User: The target is beta-ketoacyl-[acyl-carrier-protein] synthase III.

Target sequence: MSLRSAVVTGLGHCLPERIVTNDDLAARLDTSDEWIRTRTGIRQRHIVDTGTSTSDLAVGAGRRALAAAGLTSVGVVIVATTTPDHPCPATAPVVATRLGLVEAPAFDVNAVCSGFLYALATADSMLTSGLYDTALVIGADIFSSFIDPDDRSTAFLFGDGAGAMVLRAGEPGEAGSVLAVELGSDGEMENLILVEDAKSPYTMQGQTVYRHAVARMASSTRSILERVGWSVADVDHFVGHQANQRILDAVAGRLKMDPACVVSNLATVGNTAAASIPIALSEASDEGRLRTGDRVVLAAFGGGATWGAAALTWP

Starting minibinder sequence: NEEEEAEELVRRLLEAIRELEENEDSSDDEEAEEIIFEIEDLYNILIMWFDDDDIEEVLRRLQ

Co-folded model of the target and the binder:
Amino acid sequence: MSLRSAVVTGLGHCLPERIVTNDDLAARLDTSDEWIRTRTGIRQRHIVDTGTSTSDLAVGAGRRALAAAGLTSVGVVIVATTTPDHPCPATAPVVATRLGLVEAPAFDVNAVCSGFLYALATADSMLTSGLYDTALVIGADIFSSFIDPDDRSTAFLFGDGAGAMVLRAGEPGEAGSVLAVELGSDGEMENLILVEDAKSPYTMQGQTVYRHAVARMASSTRSILERVGWSVADVDHFVGHQANQRILDAVAGRLKMDPACVVSNLATVGNTAAASIPIALSEASDEGRLRTGDRVVLAAFGGGATWGAAALTWP
Amino acid sequence: NEEEEAEELVRRLLEAIRELEENEDSSDDEEAEEIIFEIEDLYNILIMWFDDDDIEEVLRRLQ
């Protein structure tokens, strides 16, 4: 057991100002508000304007998380993204610089929709080992950049955004502690969610993705609950990756989880990939829905394939 | 093709529903739960990836 824990101490999110509704899409594509809502639960999403980059959104979210934590410096910055500003270099260094985090170590991770959990696990390990005392963890994506806006099969799925979390070293068992993180991957599933190269469109084997997402998010949640000694009934909030409402509901059903504890914001923001969990957490916190000591489970599945789950208490 | 995929899924869905009805007579709770999950999966997959008109046409053919 570690002599110290990673404790959540600040949250923030950043969404582009431009909102694209289902009706906006129906004006251009052979689709409808009802069709999209029925299939996904999504009503609208926020989409960047030309010239806005992943780092712009990450800086916005990071600034808000740092302010909430009352910090002007951190030991390390990790950006989870599939849509970095450039193939080289990583996006995290420019984000750290723009946040005034002088000479802070900064690097990217890419685990697609599971990226925030991979980054959280990394930060948790760095803090509990004593390597750093504070971390800024950001999930940020502009998945709209992979999507053909005229393709009715994918145009409605994704939104752009960033969410951020500040962690500090604290006492084991302190409210806000990250209690456990588990991660996994399976490269045999590479083709389930794929952008083959810079000129290729996003593709998804939707039926297979559905089955694996539900199965793996449910099994990872059961595993993390066993690890921390919680029953399903003990969970106050379940924050799954915000891909599709039918997936979230199916996972909750498999777990026999009270639907009231399932956090969902995809109706207003769509699937924001690596940003989805931290945006959902930040919004729930802003709305006063998370109270000190609440038991929170995070779970995700994404391309790679990648997956993960985390258990934490709320600060 | 999409219509052939939809037909296979609907066929599987109808079979699973019949299996659940047979299981109600047997009272095997674990088997029933697995069948319910399969029904839910098939239903969600059909709704998420196929048009209502295609699903309705296949259902009409498979009556």

Expert: All structures and binding outcomes here are computational predictions, and none has been measured.

User: How does E33S+E40I+F50W affect the binder's recognition of the target?

Expert: Predicted recognition suffers, so the starting design remains the baseline. In binder helix 2, S33 cannot keep glutamate's salt bridge to target K256, and I40 only grazes the target, as E40 does. In the following loop, W50 preserves phenylalanine's contacts. Binder D41 gains a hydrogen bond to target Y210 but loses its salt bridge to R211. Lost charge pairing may explain the decline.

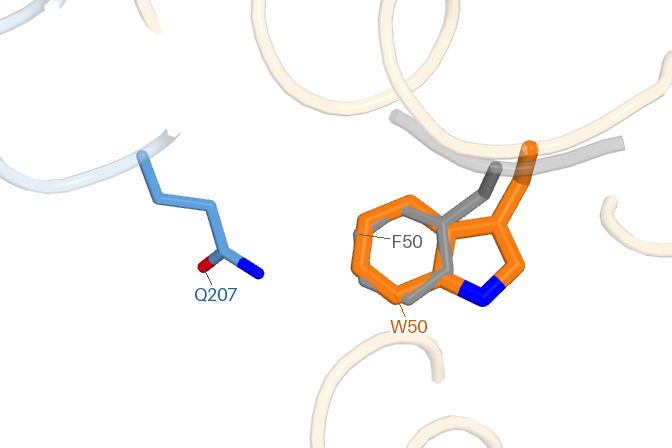
F50W beside target Q207, with the old side chain gray, the new one orange and target residues blue. Dashes in these pictures mark polar contacts in a single prediction; the description keeps to bonds found in a majority of the models.

User: Does E40R+W49F tend to improve or spoil binding?

Expert: It is predicted to improve it, and this mutant becomes the baseline. R40 packs against target A250 and removes a negative charge from an acidic helix. At the end of helix 2, the smaller F49 gives up target M204 but still lies against G206, Q207 and Y210. Binder D41 also gains a hydrogen bond to Y210. Either substitution could be responsible.

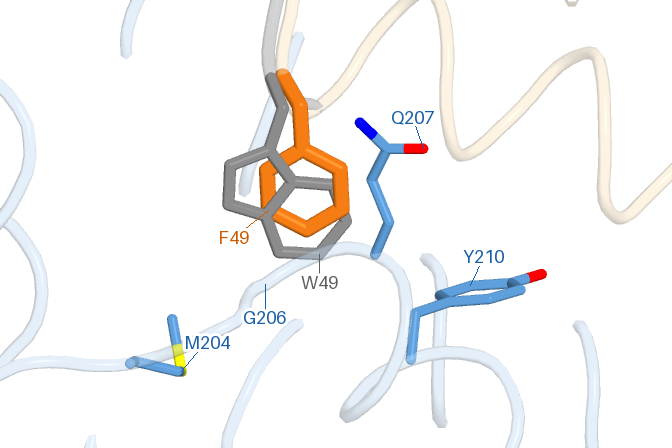
W49F with target M204, G206, Q207 and Y210.

User: True or false: R40K+F50L would outperform the baseline.

Expert: False, it is expected to underperform. K40 keeps the positive charge but loses the packing on target A250. L50 retains the backbone hydrogen bond to target R39 but no longer rests on Q207, although binder L9 now does. Side-chain shape may matter at either position.

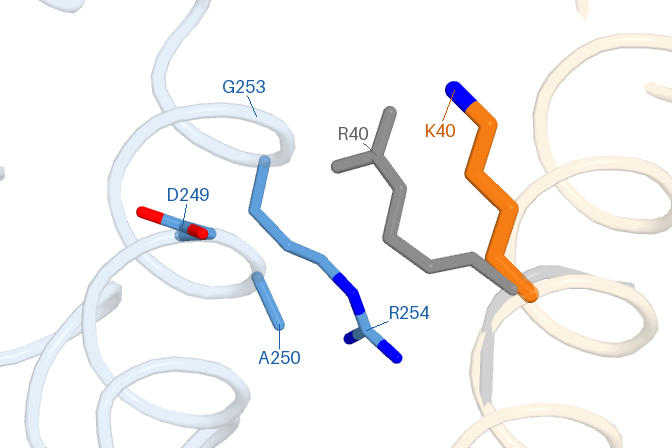
R40K near target A250, G253 and R254.

User: Does E38L+M48K improve complementarity at the interface?

Expert: No, predicted binding worsens sharply, and no reliable bound arrangement emerges. In the baseline, binder E38 pairs with target R211, while M48 nestles among target Y210, N244 and R246. Lysine would bring a positive charge into that site beside an arginine, a plausible problem, though the E38 salt bridge is removed too.

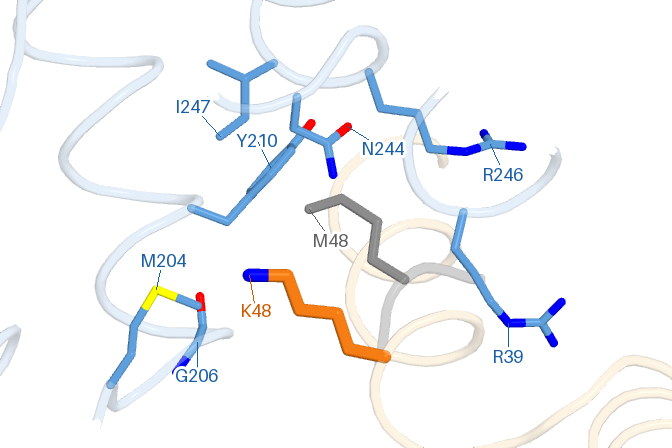
M48K, overlaid on the baseline's pose, with target Y210, N244 and R246.

User: Does I47D+F50Q retain less affinity than the baseline?

Expert: Yes, far less in the prediction. D47 keeps isoleucine's contacts and adds salt bridges to target R39 and R246. However, Q50 loses the backbone hydrogen bond to R39 and most of its contact with target Q207. Further along, binder E38 and D41 lose their pairing with target R211, and R40 leaves A250. New salt bridges apparently cannot offset this wider loosening.

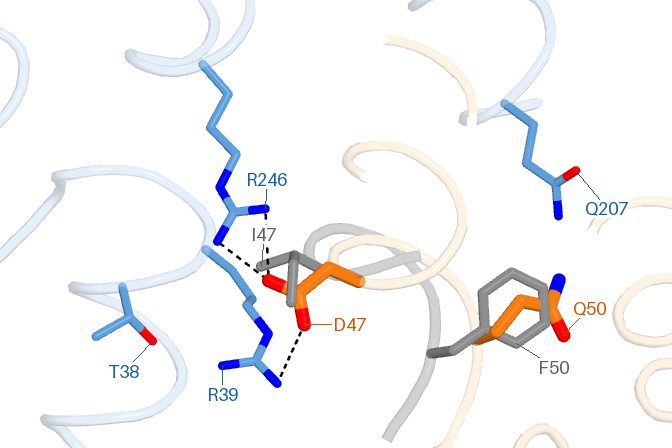
I47D and F50Q with target R39, Q207 and R246.

User: What does M48D+D52Y do to recognition?

Expert: Modelled recognition suffers badly, with no dependable placement of the binder. Aspartate is short and charged, probably a poor substitute for methionine against target Y210. At the start of helix 3, tyrosine cannot reproduce D52's salt bridge to target R39. Both changes could contribute.

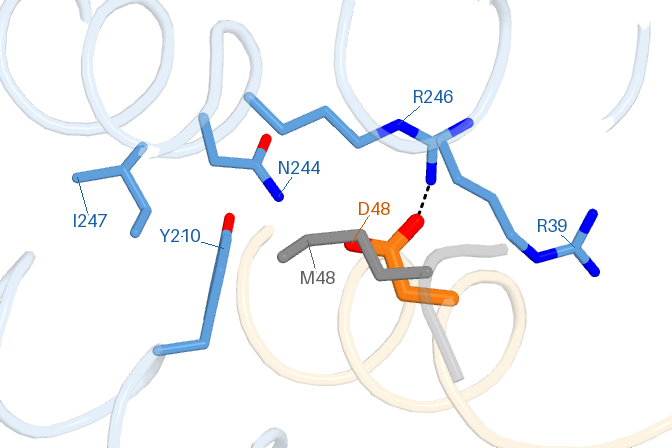
M48D among target R39, Y210, N244 and R246.

User: Is E38L+Y43T likely to help or harm binding?

Expert: It seems to do neither in the prediction, and the baseline stays. L38 has no lasting target contact, and T43 loses tyrosine's faint touch on target R246. Both E38's and D41's salt bridges to target R211 disappear, so that pairing looks dispensable here. This also points to M48K as the main problem in E38L+M48K.

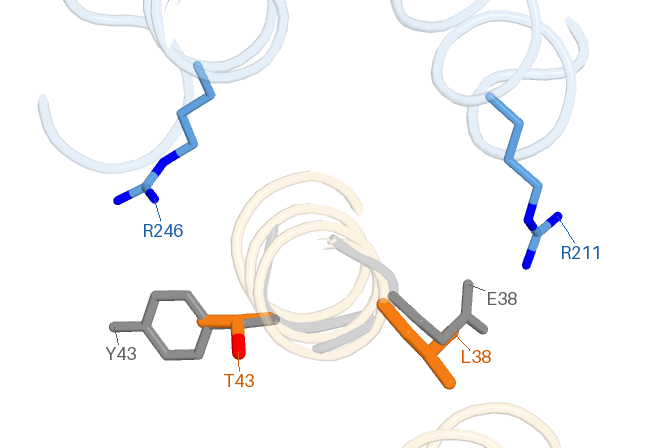
E38L and Y43T with target R211 and R246.

User: True or false: L9M+E33H+D52G would bind better than the baseline.

Expert: False, it is predicted to bind worse. M9, in helix 1, remains peripheral. H33 hydrogen-bonds to and packs against target K256, but without the salt bridge. G52 loses the pairing with target R39, and nearby, binder I47 stops packing on R39 and D51 parts from target R152. A new backbone hydrogen bond from M48 to R39 apparently does not compensate.

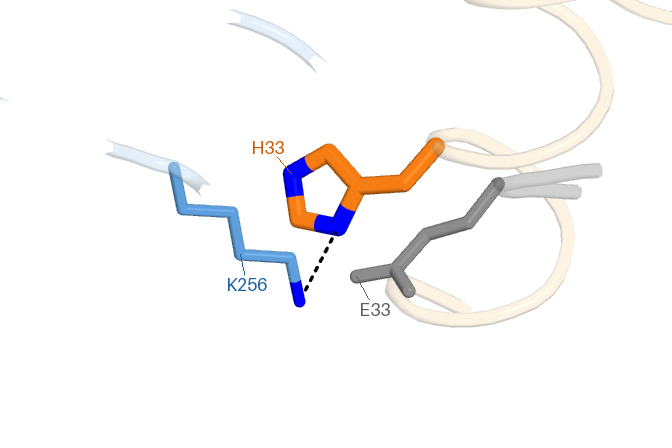
E33H beside target K256.

User: Does I45S+M48L give a better fit to the target?

Expert: No, computed binding is much worse, and the complex has no trustworthy arrangement. Binder I45 normally covers target Q207, Y210 and R211, which small, polar serine is unlikely to do. Leucine keeps position 48 hydrophobic, but its branched shape may fit less well than flexible methionine. The two effects cannot be separated.

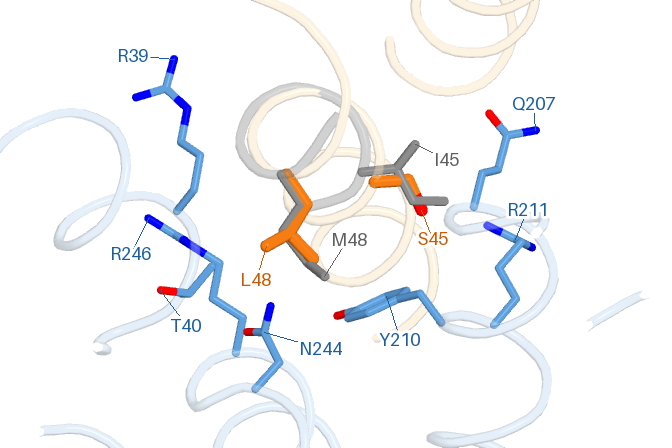
M48L and I45S with target Q207, Y210, R211, N244 and R246.

User: Does R40F+F49Q+D51E hold less affinity than the baseline?

Expert: Yes, its expected affinity is far lower. F40 still packs on target A250, but Q49 loses G206 and Y210, keeping only Q207. In the loop, E51 contacts target W35 instead of pairing with R152. Binder I47 and F50 also lose packing, and D41 parts from target R211. Removing the aromatic ring at 49 is a plausible cause, though unproven.

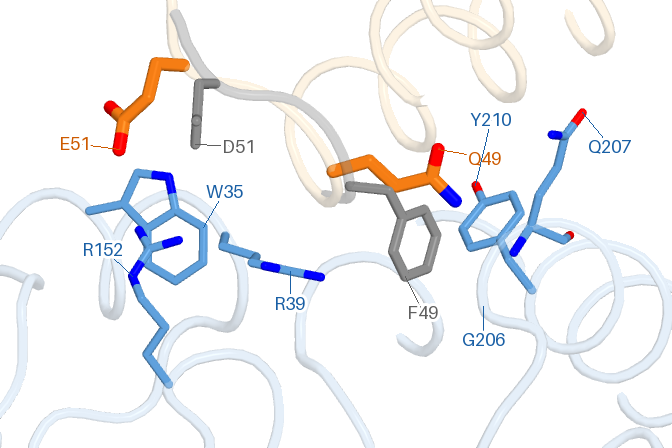
F49Q and D51E with target W35, R152, G206, Q207 and Y210.

User: How does recognition respond to E33D+F37D+D51E?

Expert: Predicted recognition improves, and this mutant is the new baseline. D33 keeps the salt bridge to target K256, and E51 keeps the one to R152. D37 packs on target R254 as phenylalanine did, and binder R40 now also reaches G253. An extra acid may suit this basic patch, but D37 forms no salt bridge, and the contacts change too little to assign credit.

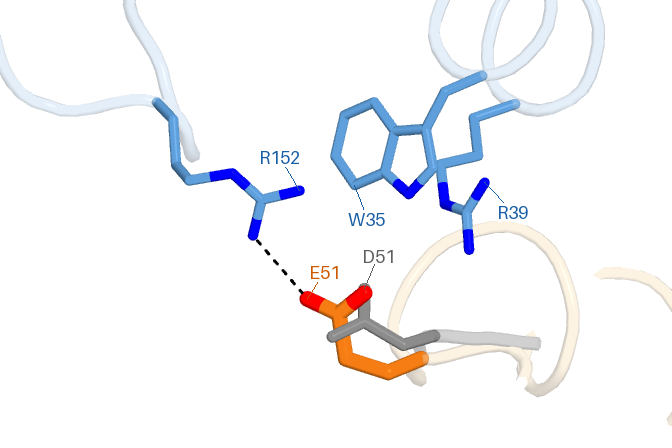
D51E with target W35, R39 and R152.

User: Would E5L+N44D+E51L strengthen or weaken binding?

Expert: It is predicted to weaken it greatly. L5 loses helix 1's hydrogen bond to target Q207, and L51 loses the salt bridge to R152. D44 trades asparagine's hydrogen bond to target R246 for a salt bridge. Binder D37 gains a pairing with target R254, but D41 loses its hydrogen bond to Y210. The lost polar contacts seem to outweigh the new ones.

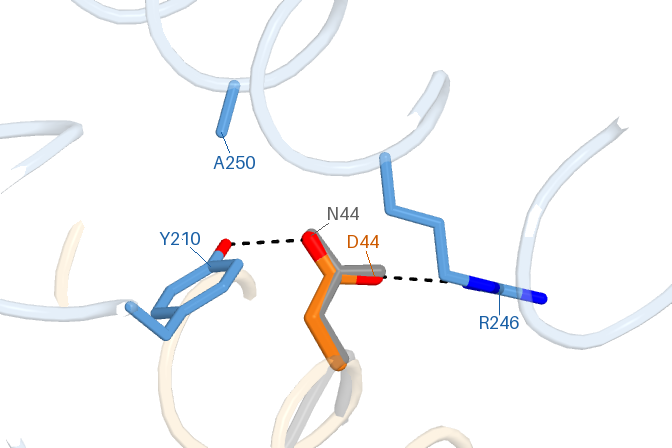
N44D with target Y210, R246 and A250.

User: True or false: E15A+E31R would beat the baseline.

Expert: False, the two roughly tie in the prediction, so the baseline stays. Neither position 15 in helix 1 nor 31 in helix 2 makes lasting target contact before or after, which probably explains why even a charge reversal is tolerated.

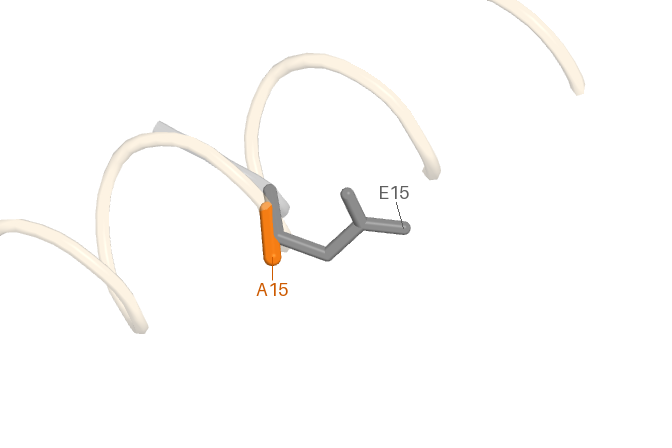
E15A, with no target residue near enough to show.

User: Does R40W+I47E+M48R make the interface more complementary?

Expert: No, modelled binding deteriorates severely, and no convincing bound position is found. Bulky tryptophan replaces the arginine lying against target A250 and G253. The other substitutions put charges where I47 packs on target R39 and R246, and where M48 meets Y210, N244 and R246. Losing this hydrophobic pair is a likely cause, though there are no new contacts to confirm it.

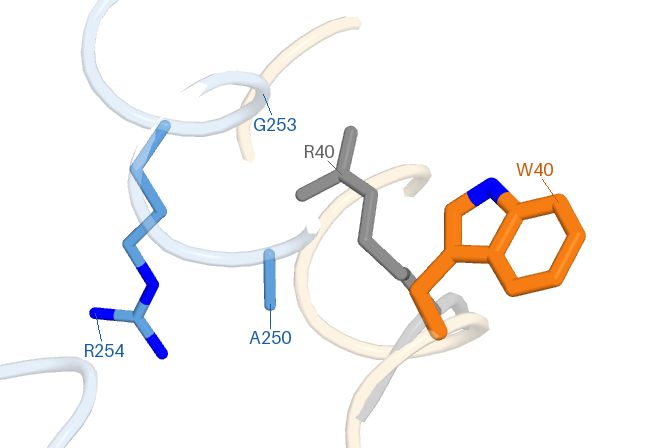
R40W, overlaid on the baseline's pose, with target A250, G253 and R254.

User: Does L9M+E38Q+R40Q retain less affinity than the baseline?

Expert: Yes, it is predicted to retain less. M9 merely brushes target R211, and Q38 loses the salt bridge to it. Q40 keeps target A250 but loses G253, while binder D37 gains a salt bridge to R254. Since E38L+Y43T is tolerated, R40Q or L9M seems the likelier cause.

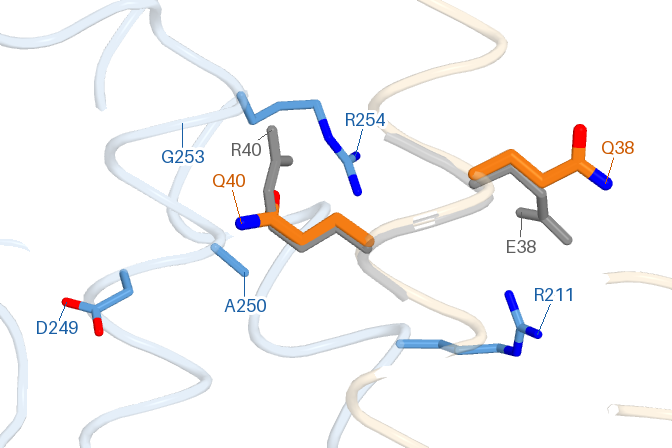
R40Q and E38Q with target R211, A250, G253 and R254.

User: Which design is best overall?

Expert: The one carrying E40R+W49F and E33D+F37D+D51E. It has a confidently modelled interface and is predicted to bind far better than the start.

Its sequence is: NEEEEAEELVRRLLEAIRELEENEDSSDDEEADEIIDEIRDLYNILIMFFEDDDIEEVLRRLQ

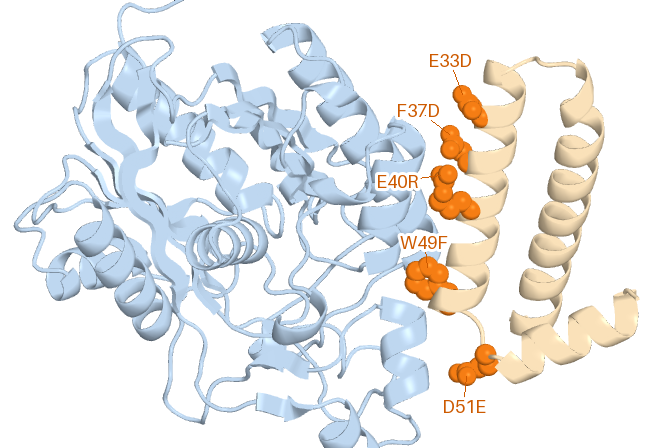
The final complex, with the target pale blue, the binder pale orange and side chains that differ from the start as orange spheres.

User: What does this target want from a binder?

Expert: The predictions favor a hydrophobic core flanked by acids, carried mostly by helix 2 and the following loop. Because substitutions always come in groups, individual preferences are inferences.

At the core, binder I45, M48 and F49 surround target Y210, with D41 and N44 hydrogen-bonding to it. I47 packs on target R39 and R246, and F50 on Q207. The predictions favor an aromatic ring at 49, phenylalanine at 50 and especially methionine at 48, since every mutant replacing it loses a reliable pose.

Around the core, they favor acids at binder 33, 51 and 52, facing target K256, R152 and R39 respectively, and at 37 and 41 near R254. Arginine suits position 40, against target A250 and G253, and E5 adds a hydrogen bond to Q207. Binder positions 15, 31, 38 and 43 look more forgiving.

They disfavor charged or polar replacements for the hydrophobic core, and trading away established packing or hydrogen bonds for extra salt bridges.